A nanobody against a DinB-like protein from Chloroflexota

The surface covered by the nanobody was a patch of helices rich in histidine and aromatic residues, bordered by loops and the target's N-terminal segment. The target was a DinB-like domain-containing protein from unclassified Chloroflexota, and its sequence may represent a single domain.

Target: MLGSLVTEPLRYTDDDVMRLKDGAATVNALVRRTTRERLAERRFDEWSALEIIAHVVDLAEVTRMRVERSLAEDTPTIESVPSGTLAEERDPLRLAKRLQWAHARLVELLMEPGATERGARHTQWGDITAGHMAAYHARHADGHIGELSRAFPPA

Starting nanobody: QVQLVESGGGLVQAGGSLRLSCAASGRTSSISTMGWFRQAPGKEREFVAAIDPTVGATYYADSVKGRFTISRDNAKNTVYLQMNSLKPEDTAVYYCAAIRRYGPIESLSNFAYWGQGTQVTVSS

This is the structural model for those sequences.
Amino acid sequence: MLGSLVTEPLRYTDDDVMRLKDGAATVNALVRRTTRERLAERRFDEWSALEIIAHVVDLAEVTRMRVERSLAEDTPTIESVPSGTLAEERDPLRLAKRLQWAHARLVELLMEPGATERGARHTQWGDITAGHMAAYHARHADGHIGELSRAFPPA
Amino acid sequence: QVQLVESGGGLVQAGGSLRLSCAASGRTSSISTMGWFRQAPGKEREFVAAIDPTVGATYYADSVKGRFTISRDNAKNTVYLQMNSLKPEDTAVYYCAAIRRYGPIESLSNFAYWGQGTQVTVSS
Repeated sequence: MLGSLVTEPLRYTDDDVMRLKDGAATVNALVRRTTRERLAERRFDEWSALEIIAHVVDLAEVTRMRVERSLAEDTPTIESVPSGTLAEERDPLRLAKRLQWAHARLVELLMEPGATERGARHTQWGDITAGHMAAYHARHADGHIGELSRAFPPA
Repeated sequence: QVQLVESGGGLVQAGGSLRLSCAASGRTSSISTMGWFRQAPGKEREFVAAIDPTVGATYYADSVKGRFTISRDNAKNTVYLQMNSLKPEDTAVYYCAAIRRYGPIESLSNFAYWGQGTQVTVSS
């Protein structure tokens, strides 16, 4: 029985809002200054920058959907994301647009008073909040985007 | 080809403390979250604690929360498990484990790399 796992809650902060906005802008700028050929090179072990971007987009959209559910339903049950799932999209500009939309939507949803405290029950991790899910994603995405920025610095 | 090597196990009296270490080597860029599992004789392996290298979020099994603390040193690719207020039921082989770099922590099945284990024995 794993229902006893306890996650120390993350608080959703103004810094996380900035991470979401700045992260989307960074990916947009990166894909516009970098050829598709260079984005597809496997410079990150077995992964390309394009695959990392797709991974971040996939998680952003999952997080957005989960936050929307927690606001619309009373403590919805959410399940684990399957291992190894990646977005099928490979157009860099479309990926950047999807990321911007998902992050903008998250910021908008969590502006509602009380939104960050809305709950969900994760089948693996137990009770969590919309604020926790958004903060986690913002910081996780920031880590990946930072790695990309270091590998593809601005001119 | 990542190797995880545990150390710090041993025999300790109930109420005592131990600190476990897990050093990762090889292609450490291939891993993300690191953590600890344990397996007592005749029981299934169970999750103990984990820490995310980027976010810093920590996760604990309910049975150890408040007594165990997980921490990390990213420069050394090492995680630590400080175990305080040890009880006989904490007796187990403790395994270090890690998630593949892009695997979500949400599923315990995502732990793909495993150490050899270190024995912790807590006597009454």

All structures and outcomes here were predicted by computation, and none was tested in the laboratory. Residues are numbered sequentially along each chain, without an antibody numbering scheme.

At the start, the nanobody's CDR1 reached target D45, CDR2 lay against target L10, W125 and Y136, and CDR3 stretched from target W47 and E147 to R66 and Q124. Each round changed the parent, meaning the best nanobody so far, and was compared with it.

Round 1. R27P, in CDR1, left the ranking essentially unchanged. The arginine had formed a salt bridge with target D45, whereas proline made no lasting contact with the target. The bridge therefore seemed dispensable, as ion pairs exposed to water often are. The parent was kept.

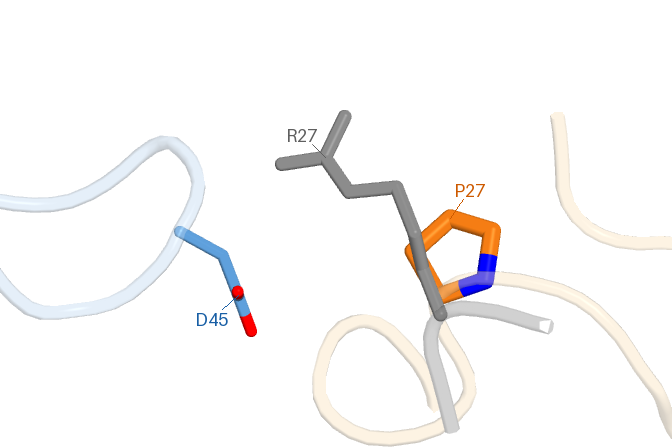
R27P is shown near target D45, with the old side chain gray, the new one orange and target residues blue. Throughout, dashed lines are the polar contacts of just the one model drawn; the text goes by what most predictions agree on, which may be fewer bonds.

Round 2. T54S, in CDR2, was predicted to weaken binding. Threonine had only grazed target R139 and G143, and the serine variant could not be placed on the target with confidence. Such light contacts did not explain the loss, although threonine's branched side chain may have helped to shape the loop. T54 stayed.

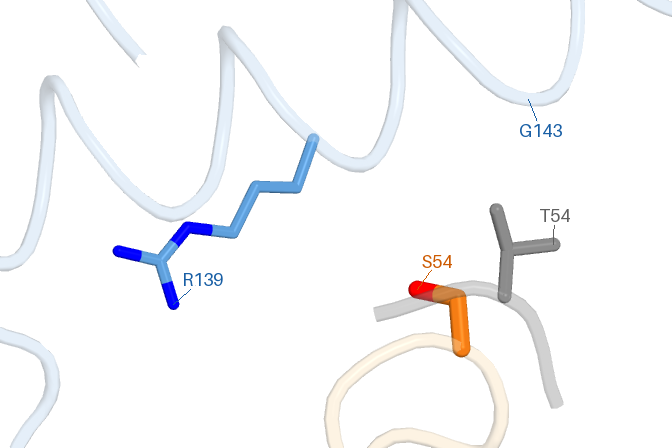
The T54S change is shown with target R139 and G143.

Round 3. With P104D, in CDR3, the design ranked better. Proline had brushed target V81, and aspartate lay just as lightly against target L59, V81 and S83, so the contacts offered no clear reason. Removing the proline ring frees the backbone and restores an amide hydrogen, which may have let the loop settle more comfortably. This design became the parent.

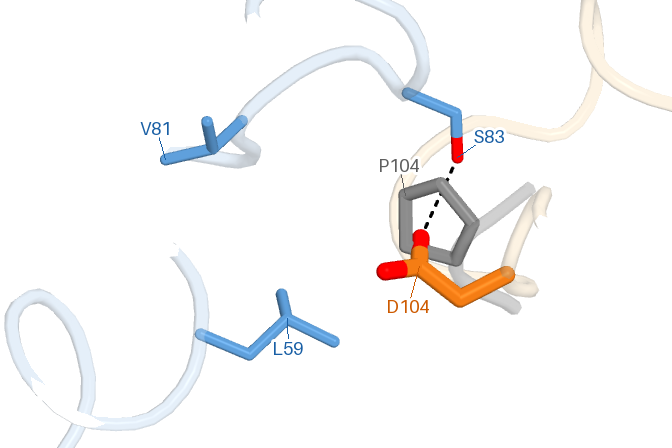
Target L59, V81 and S83 are drawn around P104D.

Round 4. D52N and A57S in CDR2, together with R101L in CDR3, ranked far worse. In the parent, binder D52 had hydrogen-bonded to target Y136, A57 had rested on the same tyrosine, and R101 had paired with target E147. The variant had no reliable placement. It removed a charge from both a hydrogen bond and a salt bridge, and put a hydroxyl at a nonpolar contact. Any of these might have mattered, and all were discarded.

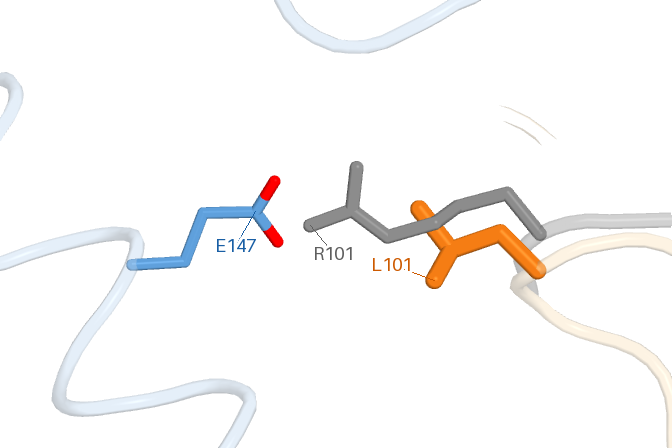
R101L is shown beside target E147.

Round 5. The combination of A57L in CDR2 with I105G and S107G in CDR3 was predicted to strengthen binding. Where alanine had packed only on target Y136, leucine also reached L10, W125 and H132, a largely nonpolar surface suited to a longer aliphatic side chain. G105 gave up isoleucine's packing on target W125, and G107 made only glancing contacts, as serine had.

The nanobody also shifted on the target. Binder Y59 gained a hydrogen bond to target W125 and binder R100 a salt bridge to target D45, while binder L108 lost its packing on target Q124. Better filling by leucine and a more pliable CDR3 were both plausible causes, but could not be separated. All three changes were carried forward.

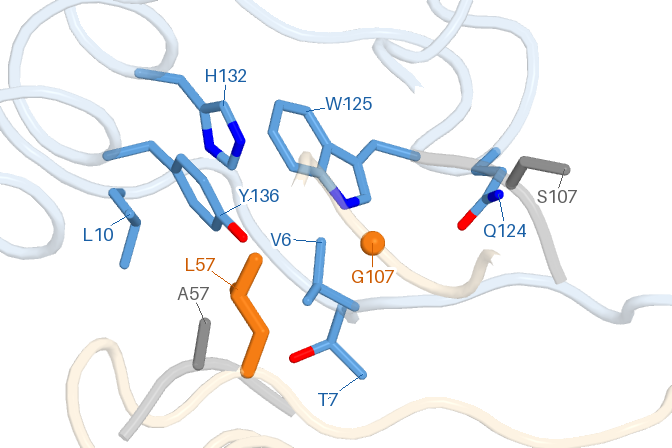
A57L and S107G are shown among target V6, T7, L10, Q124, W125, H132 and Y136.

Round 6. I99P, near the start of CDR3, ranked far worse. Isoleucine had made only slight contact with target S83, and proline made no steady contact. Further along the loop, binder R101 lost a hydrogen bond to the backbone of target G143, Y102 left target D45 while gaining H144, and D104 no longer packed on target H140. Proline probably distorted the base of the loop and disturbed the residues beyond it. The parent was retained.

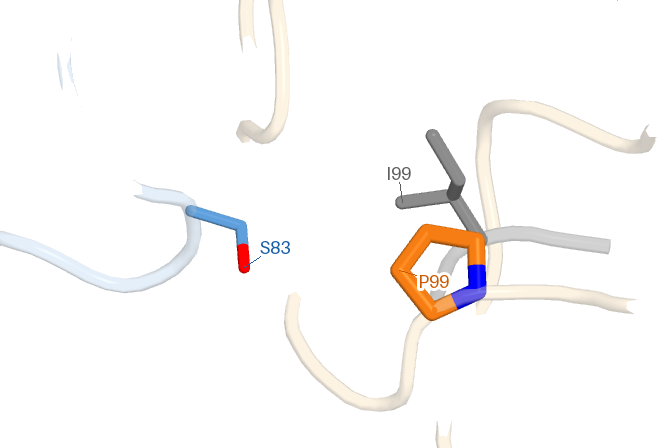
I99P is shown with target S83.

Round 7. R27H made no appreciable difference to predicted binding. Like proline before it, histidine gave up the salt bridge with target D45 and found no stable replacement. Two quite different substitutions now suggested that this CDR1 position contributed little. R27 remained.

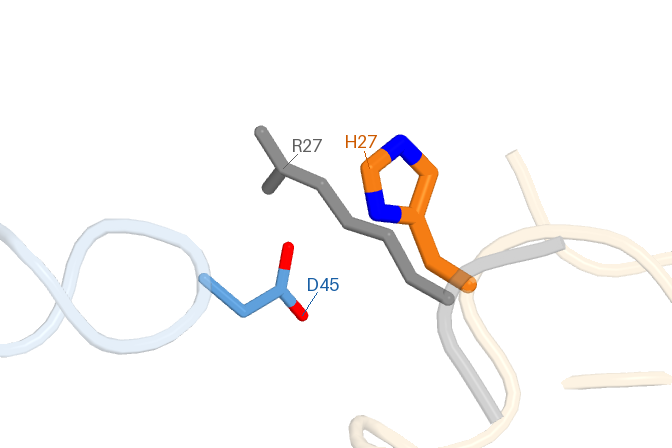
Target D45 is drawn beside R27H.

Round 8. L57A and T58R in CDR2, made together with D104G in CDR3, were predicted to weaken binding. Alanine kept the packing on target Y136 but lost L10, W125 and H132. R58 packed on target E8 and formed a backbone hydrogen bond with it, where threonine had merely skimmed L5 and V6.

In this parent, D104 had hydrogen-bonded to target H140 and H144, and through its backbone to H55. Glycine lost these bonds and only brushed target S83 and G84. A carboxylate is a good partner for histidines, so either this loss or the smaller side chain at 57 could have accounted for the result. None of the changes was kept.

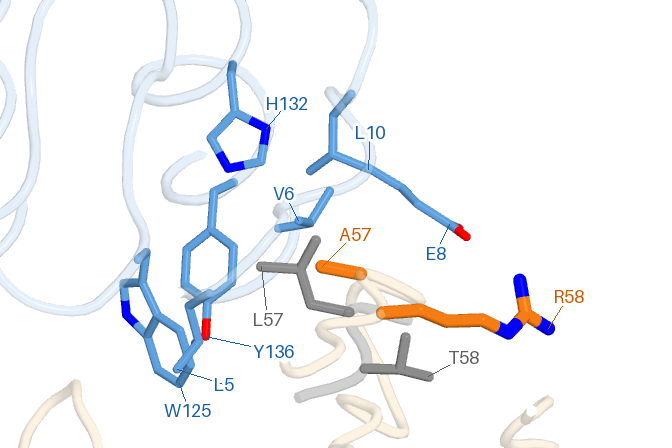
L57A and T58R are shown with target L5, V6, E8, L10, W125, H132 and Y136.

Round 9. G107F, in CDR3, ranked worse. Phenylalanine packed on target L5 and W125, where glycine had only lightly met Q124, W125 and Y136. Binder T58 also gained hydrogen bonds to target T7. However, binder Y59 lost its hydrogen bond to target W125, R100 its salt bridge to target D45, and G103 its backbone bond to target G84. The ring apparently bought local packing at the expense of the wider fit, and G107 stayed.

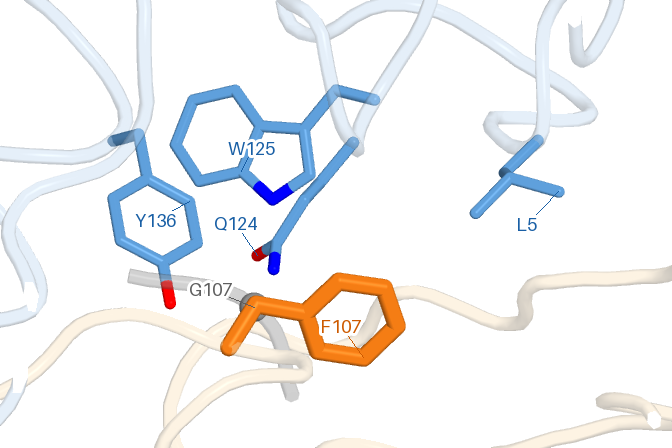
G107F is shown among target L5, Q124, W125 and Y136.

Round 10. After T58L, in CDR2, the design ranked level with the parent. Threonine had grazed target L5 and V6, and leucine grazed V6 alone. Unlike its neighbor at 57, this side chain appeared to have little surface to pack against. The change was not adopted.

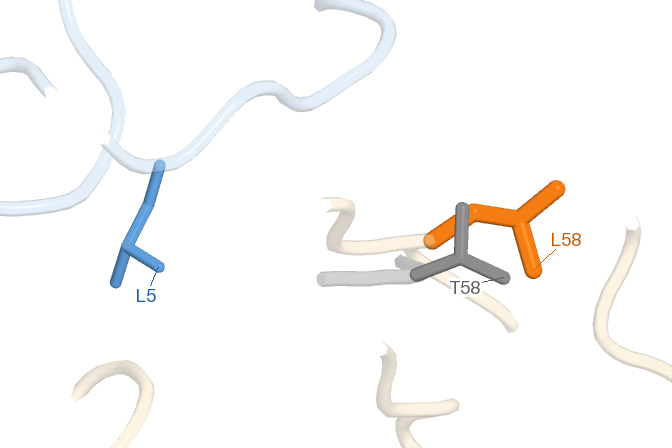
T58L is shown next to target L5.

Round 11. Y102F, in CDR3, left predicted binding about the same. The ring still packed on target F44, D45, W47, I52 and E147, and the backbone still hydrogen-bonded to W47. Tyrosine's hydrogen bond to target E147 disappeared, as did the salt bridge from binder R101, while binder Y59 and Y60 gained contacts with target V6 and L5. The hydroxyl seemed unnecessary, though those gains may have masked a cost. The parent stood.

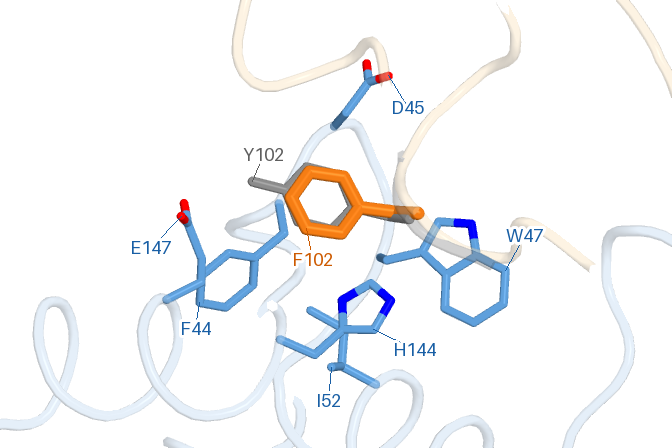
Target F44, D45, W47, I52, H144 and E147 surround Y102F.

Round 12. Y102S also ranked about even with the parent. Serine gave up most of the ring's packing, keeping target W47 and adding a hydrogen bond to the backbone of target F44. Elsewhere, binder L57 lost target L10. The new bond may have offered some compensation, but the ring's extensive contacts evidently overstated its importance. Y102 was kept.

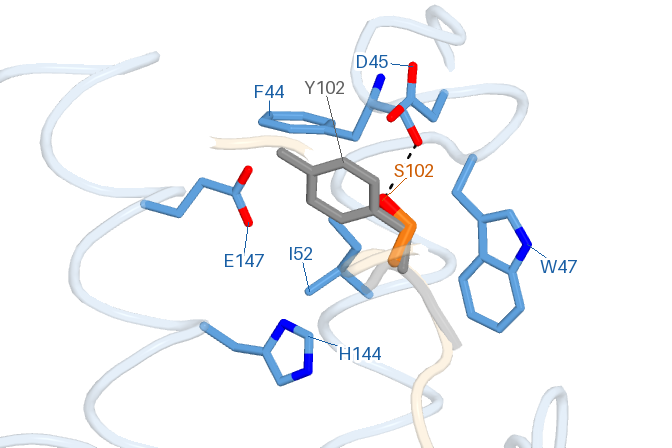
Y102S is shown with target F44, D45, W47, I52, H144 and E147.

Round 13. Y59I, in CDR2, neither raised nor lowered the ranking appreciably. Tyrosine had packed on target L5 and W125 and hydrogen-bonded to W125. Isoleucine lost that bond but packed on target G3 and W125, while binder E106 and L108 gained packing on target H122 and Q124. Nonpolar contact with the tryptophan appeared sufficient. The parent was unchanged.

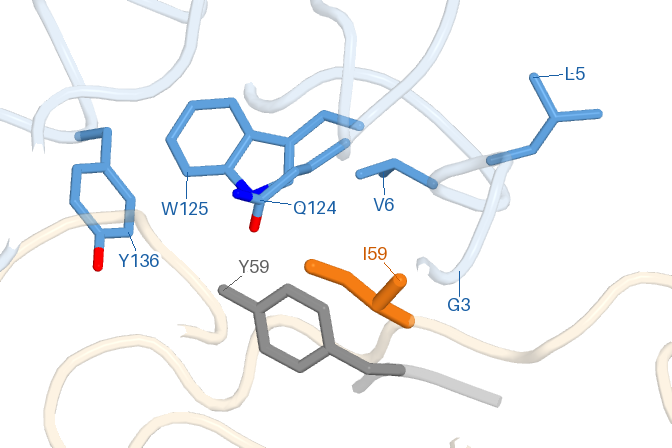
Y59I is shown among target G3, L5, V6, Q124, W125 and Y136.

Round 14. T33I, in CDR1, was predicted to strengthen binding. Neither side chain made steady contact with the target. Elsewhere, binder F47, V55 and Y59 gained packing on target L5, H140 and V6, respectively, while binder S30 and R100 lost contacts with target D45. The effect was presumably indirect, perhaps through packing within the nanobody that adjusted its loops. This design became the parent.

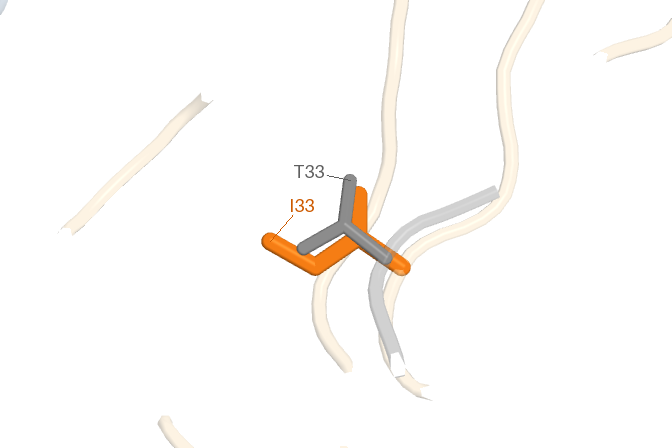
T33I is shown with no target residue near enough to be drawn.

Round 15. With R101E, in CDR3, the design ranked far worse. Arginine had packed on target E147 and formed a salt bridge with it, whereas glutamate only brushed target H55 and H144. Binder Y102 also lost its packing on target D45 and E147. A negative charge near these acidic residues was probably repelled, disturbing the neighboring ring as well. The result agreed with round 4, which had also removed this arginine, although round 11 suggested that the bridge itself could lapse with little cost. R101 was retained.

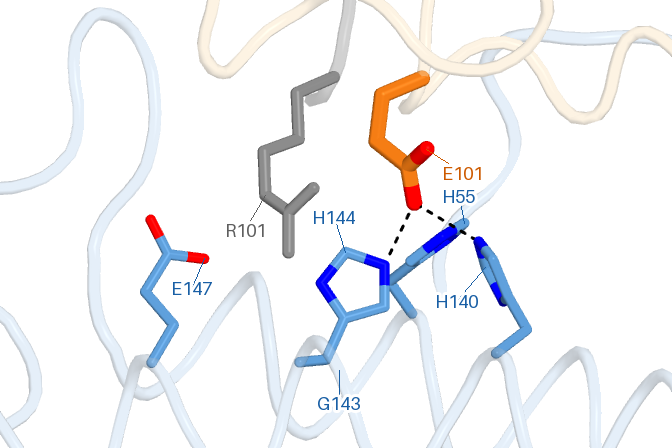
R101E is shown with target H55, H140, G143, H144 and E147.

Round 16. Y102L, in CDR3, was predicted to weaken binding. Leucine kept target W47 and I52 and gained H55 and a backbone bond to G84, but lost F44, D45, H144 and E147. Lost packing alone was a poor explanation, since serine had been tolerated, albeit in an earlier parent. Branched leucine may have fitted awkwardly where a flat ring or a small polar group could sit. The change was dropped.

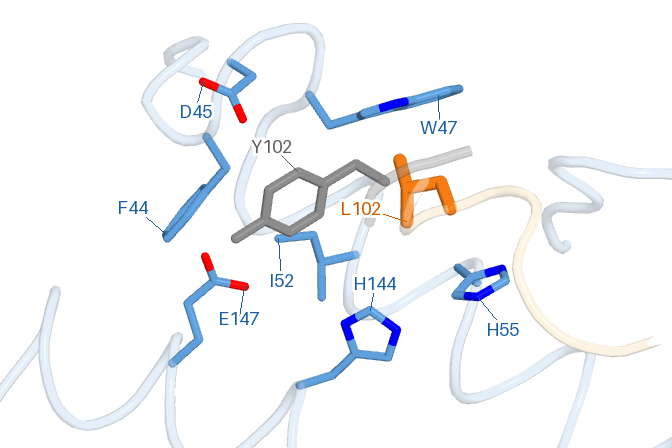
Y102L is shown among target F44, D45, W47, I52, H55, H144 and E147.

The best design overall came from round 14 and carried T33I, A57L, P104D, I105G and S107G. It ranked far better than the starting nanobody, and its interface was predicted with moderate confidence.

Final nanobody: QVQLVESGGGLVQAGGSLRLSCAASGRTSSISIMGWFRQAPGKEREFVAAIDPTVGLTYYADSVKGRFTISRDNAKNTVYLQMNSLKPEDTAVYYCAAIRRYGDGEGLSNFAYWGQGTQVTVSS

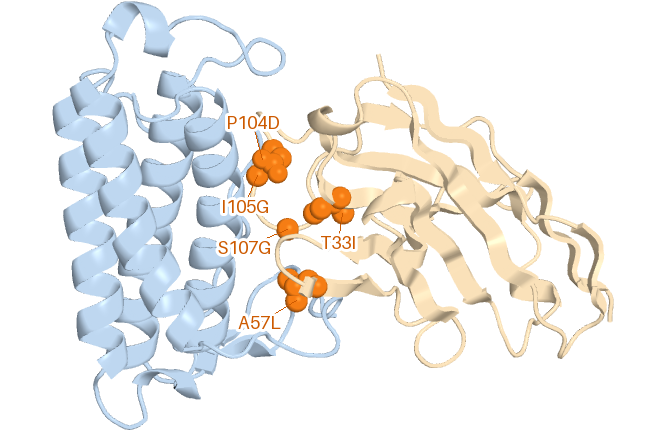
The final complex is shown with the target pale blue, the binder pale orange and the side chains that differ from the start as orange spheres.

For this target, the predictions favored an interface carried by CDR2 and CDR3. They supported arginine at binder position 101, facing target E147, and leucine at 57 against target V6, L10, H132 and Y136, though that leucine was never tested alone. Position 59 accepted aromatic or aliphatic packing on target W125, and 102 accepted an aromatic ring or serine beside target W47. Binder E106 paired with target R66 in both the starting and final models, but was never varied.

Residues that probably shaped the loops also counted: the predictions favored isoleucine at 33 and 99, threonine at 54, aspartate over proline at 104, and glycines at 105 and 107 in company with L57. Positions 27 and 58 tolerated the single changes tried. The choices they disfavored were a negative charge at 101, proline at 99, a bulky ring at 107, leucine at 102 and serine at 54.